Client: A phenylalanine on a proline-rich loop marks the site on my target, a bacterial CheW-like domain-containing protein.

The target sequence is: MTGEADSAAIATPPSGSRFILAQLDRLTLVFPANLVAETLLIERSQILPIPFYSSVVLGCIHHAGQLVPLVVTDALFGISSPLTKERLTVVRLGEQAQKFAGVGLVVERFLSSQTSEQLPAEIFNSDLYFPATESDATLKLFRTQLLSDELFLPQRWAASTSRS

My 80-residue starting minibinder is: SEEELVKKGEELANSIDGISDEEKSDYTNLYVGLNKLKEMGISEDEFIEALANMAKPEDRKEAKEYIKEIIKILKEKEAQ

Predicted structure:
Amino acid sequence: MTGEADSAAIATPPSGSRFILAQLDRLTLVFPANLVAETLLIERSQILPIPFYSSVVLGCIHHAGQLVPLVVTDALFGISSPLTKERLTVVRLGEQAQKFAGVGLVVERFLSSQTSEQLPAEIFNSDLYFPATESDATLKLFRTQLLSDELFLPQRWAASTSRS
Amino acid sequence: SEEELVKKGEELANSIDGISDEEKSDYTNLYVGLNKLKEMGISEDEFIEALANMAKPEDRKEAKEYIKEIIKILKEKEAQ
Repeated sequence: MTGEADSAAIATPPSGSRFILAQLDRLTLVFPANLVAETLLIERSQILPIPFYSSVVLGCIHHAGQLVPLVVTDALFGISSPLTKERLTVVRLGEQAQKFAGVGLVVERFLSSQTSEQLPAEIFNSDLYFPATESDATLKLFRTQLLSDELFLPQRWAASTSRS
Repeated sequence: SEEELVKKGEELANSIDGISDEEKSDYTNLYVGLNKLKEMGISEDEFIEALANMAKPEDRKEAKEYIKEIIKILKEKEAQ
């Protein structure tokens, strides 16, 4: 089946589709590999602070001649996690993420790369999957709909018109 | 060092009359970011583009103009 990769809400992905699994507290995010340009391990000191944006936007880094904005992915799921680690794992989105291409999602760590056949089919039909066996991990399929345009609205550039 | 940049940014922001504590924090962060990117060989325009590109396409022009205005204010104040 060719040409249907951009269809929304496909219950079962094509055979052999690959996924990148990353840990986010007790949640395992499952990224379709075609949404991911690369995974990075960065030093916290590489982060350029940026003003005006929601605290969900951590800052940006310079990588391979480009500035990569960073999102605290925990916040998308209501997870309160201090960012105290010296080294951060980043999943950088690729062109298939369209308007979110180039965005870096900060996750706790990379876990594995798997095919669709290695994953419970339930994750493709629901928002969350709770494994029936010994695993504590909750699996969540990443979709760009988890990101909203509001994350990237400057908090004060449009709302403040007064100057003193 | 970054600590020194933060202190300089804070001093500069504090010298600007009539801005809120939140605005002082924004100005300080922008000052620090601008100076860190010089050390990395990144142009000011690239930084402005990256910040603005995080906004929706329809808001990017306004975001660029606002960021440029603050940079202008910081440069004018630093030159005094």

How do they fit together?

Consultant: That residue is target F52, which meets the binder's second and fourth helices, while the third helix lies against target I50, Y53, L67 and P69. All structures and outcomes here come from a prediction model, so real binding may differ.

Client: What does A50G do in the third helix?

Consultant: It is predicted to strengthen binding and enters the working design. Alanine rests against target L67, whereas glycine hardly reaches it. Glycine usually costs helix stability, but losing the methyl group may let this helix sit more comfortably against the target.

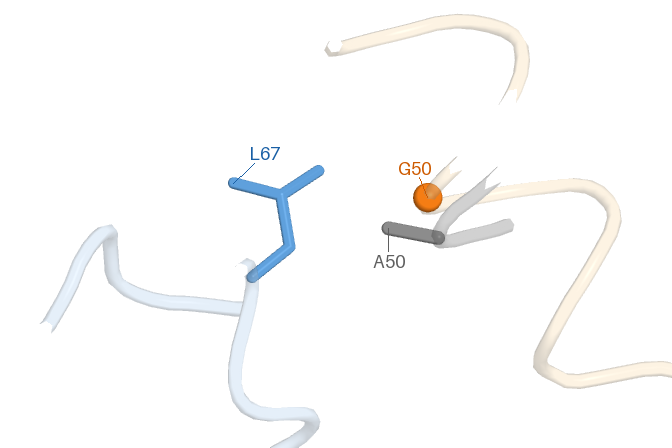
A50G beside target L67, with the old side chain in gray, the new one in orange and target residues in blue. In every panel, a dashed line is a polar contact in that particular model; the description keeps to bonds found in a majority of the models.

Client: And N29K in the second helix?

Consultant: Predicted binding is essentially unchanged, so N29 stays. Asparagine touches target P49, and the longer lysine also reaches I50 and P51, with no evident benefit.

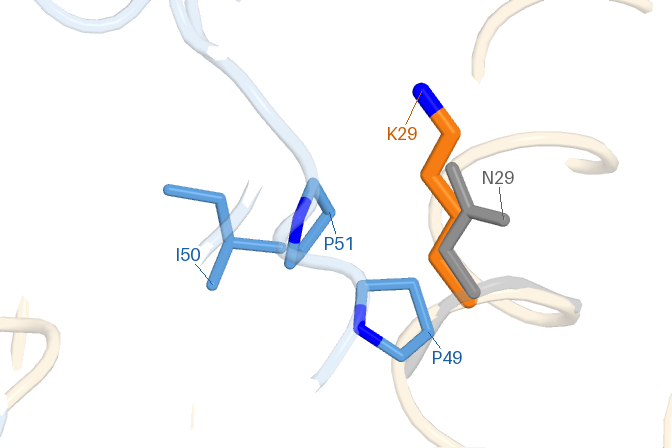
N29K with target P49, I50 and P51.

Client: What about K36V, further along that helix?

Consultant: It ranks far worse, and K36 is kept. Lysine hydrogen-bonds to the backbone of target S45 and I47 and lies against L48. With valine, the binder has no reliably predicted placement, plausibly because a short, nonpolar side chain cannot supply those bonds.

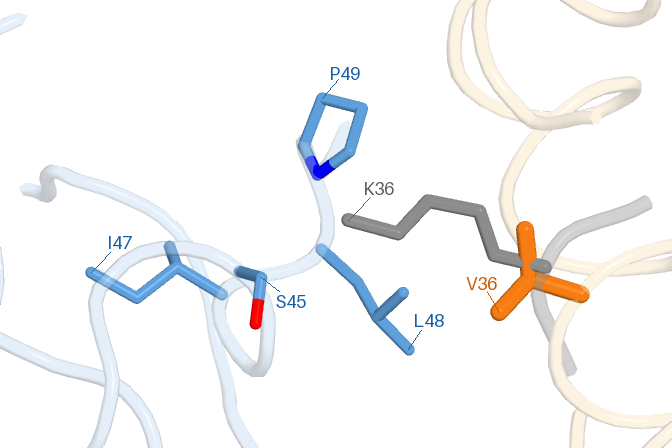
K36V with target S45, I47, L48 and P49.

Client: How does D59Y fare in the fourth helix?

Consultant: The modelled interface improves, and the substitution is carried forward. Aspartate has no steady partner in the working design, while tyrosine lies against target L153 and W157, nonpolar side chains that probably suit its ring. Other contacts shift too: binder A55 gains target P154, for example, and binder I70 loses target F52.

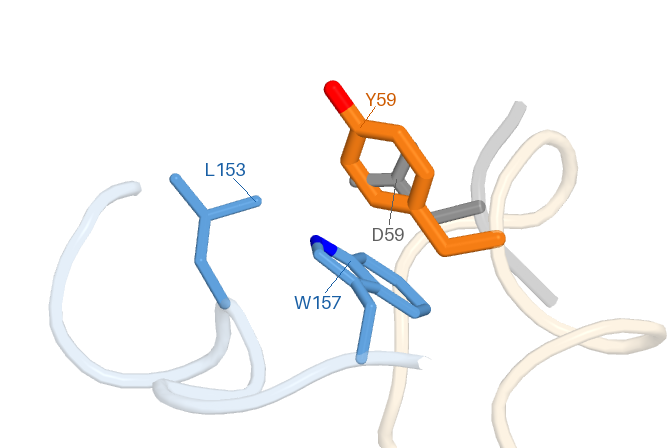
D59Y with target L153 and W157.

Client: What happens with L12I in the first helix?

Consultant: The variant ranks about the same, so L12 remains. Neither side chain makes lasting contact with the target, and the loss of binder A63's contact with target F52 has no apparent cost.

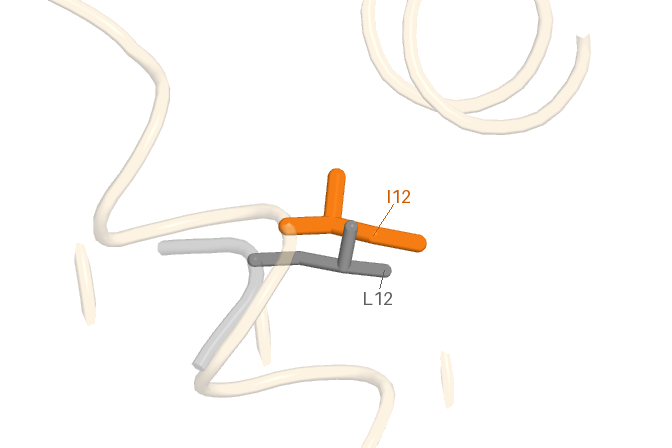
L12I, with no target residue near enough to be drawn.

Client: And D26E in the second helix?

Consultant: It is predicted to weaken binding, so D26 stays. Both acids touch target P51 and F52 and form a salt bridge with R156, but only aspartate hydrogen-bonds to the F52 backbone. Glutamate's extra carbon may misalign that bond. Binder E22 also loses target R156, and gains elsewhere, including a salt bridge from binder E23 to that arginine, do not compensate.

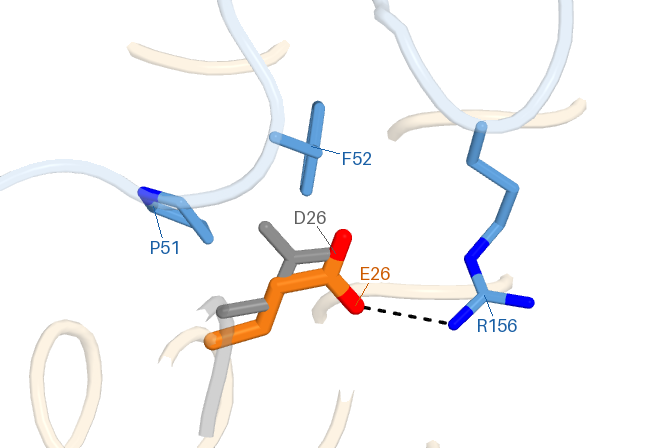
D26E with target P51, F52 and R156.

Client: What does K36Y do?

Consultant: Predicted binding is greatly reduced, and the working design keeps lysine. As with valine, no dependable bound arrangement emerges. Bulk seems no substitute for a flexible chain whose amino group reaches the backbone of target S45 and I47.

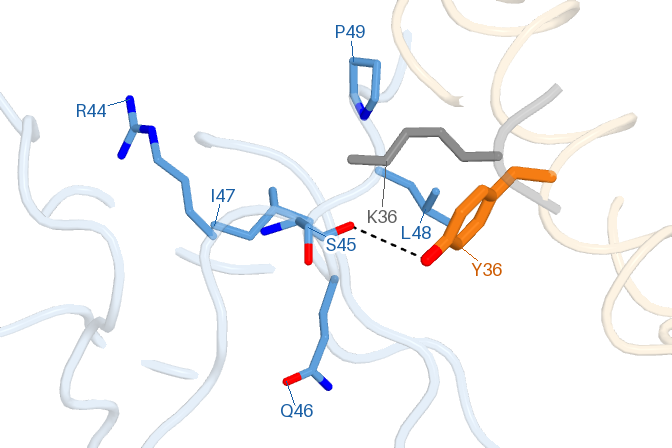
K36Y with the target stretch from R44 to P49.

Client: How about M54I in the third helix?

Consultant: This variant is predicted to bind far more tightly and becomes the working design. Isoleucine keeps methionine's contacts with target Y53 and P69 but trades I50 for F152. Among other gains, binder K56 forms a backbone-to-backbone hydrogen bond with target F152. The compact, branched side chain may fit this hydrophobic patch better and let the neighbouring backbones pair.

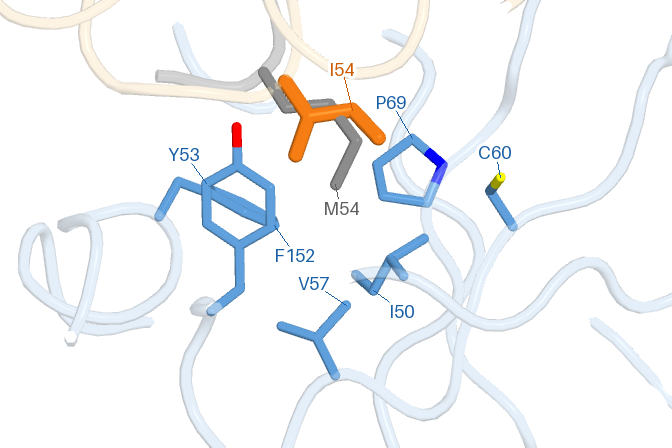
M54I with target I50, Y53, P69, F152 and their neighbours.

Client: And L37A in the second helix?

Consultant: It ranks better and is carried forward. Both side chains only graze target L48, so their own contacts do not explain it. The smaller residue may let the helices resettle: binder E46 gains a hydrogen bond to target H62, and binder F47 and I70 meet target L67 and F52 respectively, although binder E22 and L51 lose backbone hydrogen bonds.

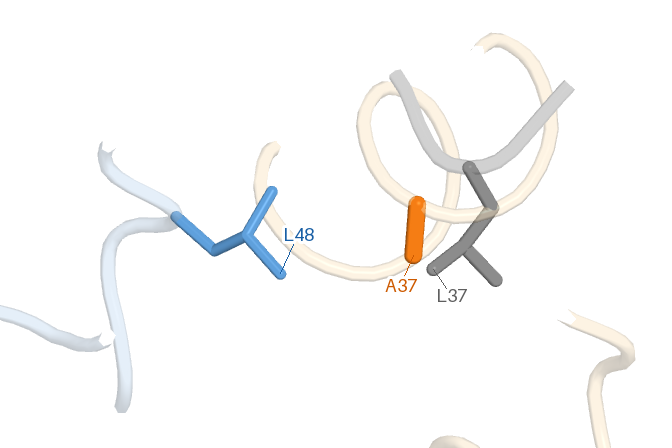
L37A beside target L48.

Client: What comes of Y66R in the fourth helix?

Consultant: Predicted binding stays about level, and Y66 is retained. Tyrosine lies against target F52, and arginine keeps that contact while adding W157. Its long chain and flat end can probably stand in for the ring.

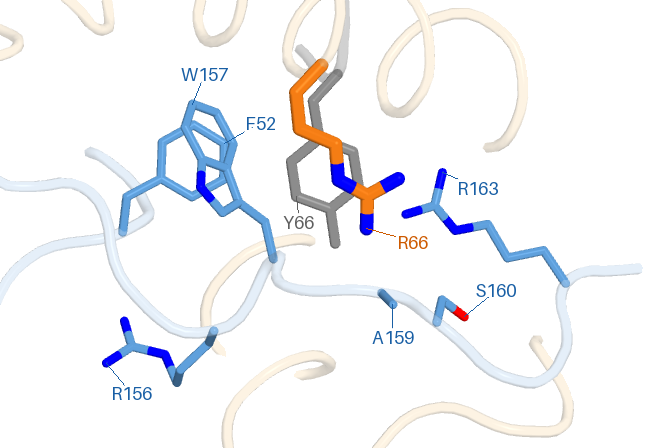
Y66R with target F52, R156, W157 and nearby residues.

Client: What about G18W, in a binder loop?

Consultant: The ranking hardly moves, so G18 stays. Glycine only brushes target R163, and tryptophan finds no steady partner despite its size.

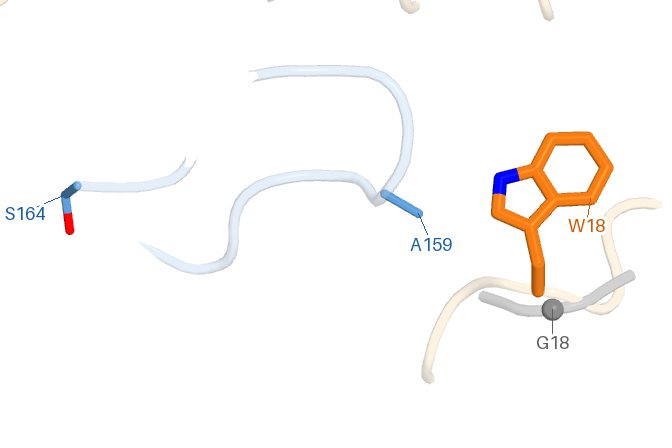
G18W with target A159 and S164.

Client: And M40L in the second helix?

Consultant: Predicted binding is about the same, and M40 remains. Methionine rests on target Q46 and L48, while leucine scarcely reaches L48, suggesting that these contacts contribute little.

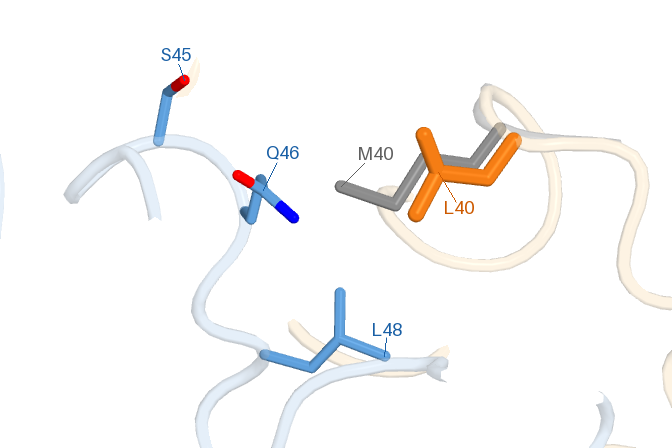
M40L with target S45, Q46 and L48.

Client: What if Y59D restores the aspartate?

Consultant: The variant is predicted to bind more weakly, so Y59 stays. Tyrosine now covers target L153, P154 and W157, whereas aspartate touches only P154. Binder K56 also loses its backbone hydrogen bond and packing with target F152, so the ring may help hold that neighbouring loop in place.

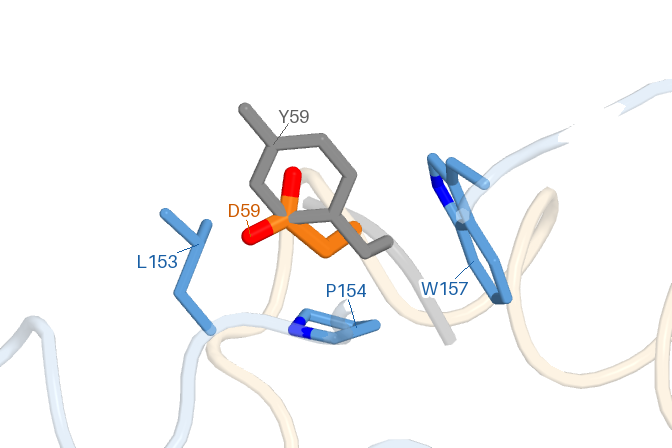
Y59D with target L153, P154 and W157.

Client: And if G50A restores the alanine?

Consultant: The modelled interface deteriorates sharply, and G50 is kept. Alanine regains contact with target L67, but binder E46, F47 and K56 lose contacts with target H62, L48 and F152 respectively. The methyl group may act as a wedge, one that matters more now that the surrounding interface has shifted.

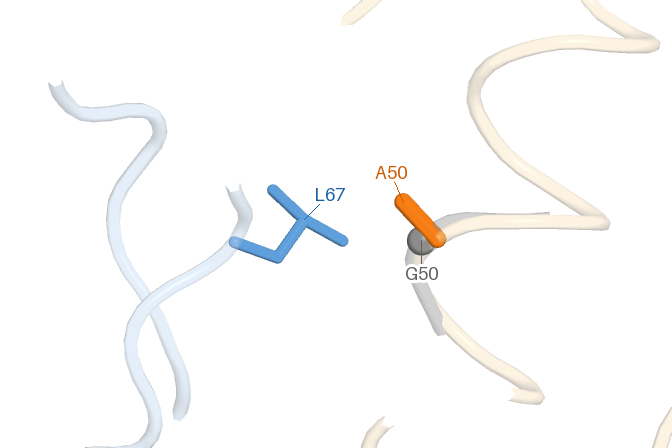
G50A beside target L67.

Client: How does N29K fare in the present working design?

Consultant: Again it ranks about the same, and N29 stays. Asparagine now touches target P49 and I50, and lysine adds P51 without a clear advantage.

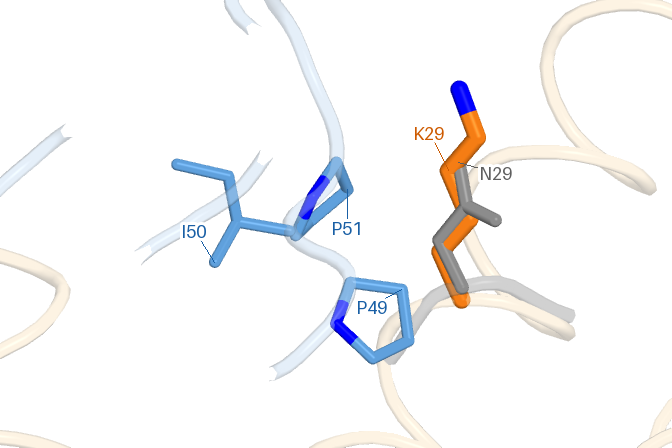
N29K in this working design, with target P49, I50 and P51.

Client: Which design ranks best overall?

Consultant: The one carrying L37A+A50G+M54I+D59Y. It is predicted to bind far more tightly than the start, and its interface is modelled with confidence.

Its sequence is: SEEELVKKGEELANSIDGISDEEKSDYTNLYVGLNKAKEMGISEDEFIEGLANIAKPEYRKEAKEYIKEIIKILKEKEAQ

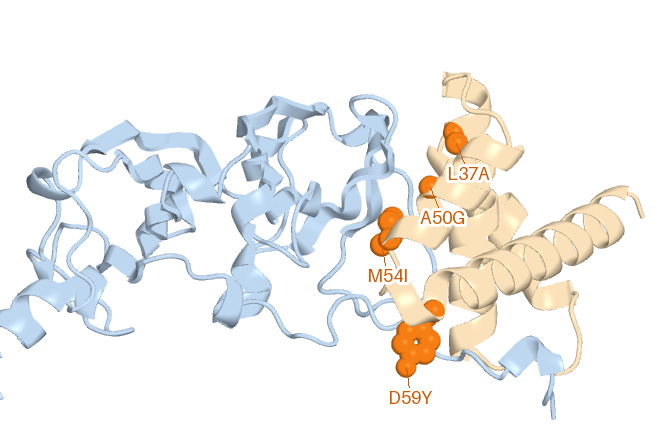
The whole final complex, with the target in pale blue, the binder in pale orange and the side chains at L37A+A50G+M54I+D59Y as orange spheres.

Client: So what does this target want from a binder?

Consultant: The predictions favor polar side chains that reach the target's backbone: binder K36 for target S45 and I47, and binder D26 for target F52, with a salt bridge to R156. On the nonpolar surfaces, they favor a branched isoleucine at binder position 54, against target Y53, P69 and F152, and an aromatic ring at 59, against target L153, P154 and W157. Binder Y66, I67 and I70 gather around target F52, though only position 66 is varied here.

They also favor small residues, glycine at binder position 50 and alanine at 37, apparently to let the helices settle. They argue against valine or tyrosine at 36, a longer acid at 26, aspartate at 59 and even a methyl group at 50. Extra contacts alone, as with binder K29 or R66, bring no predicted gain.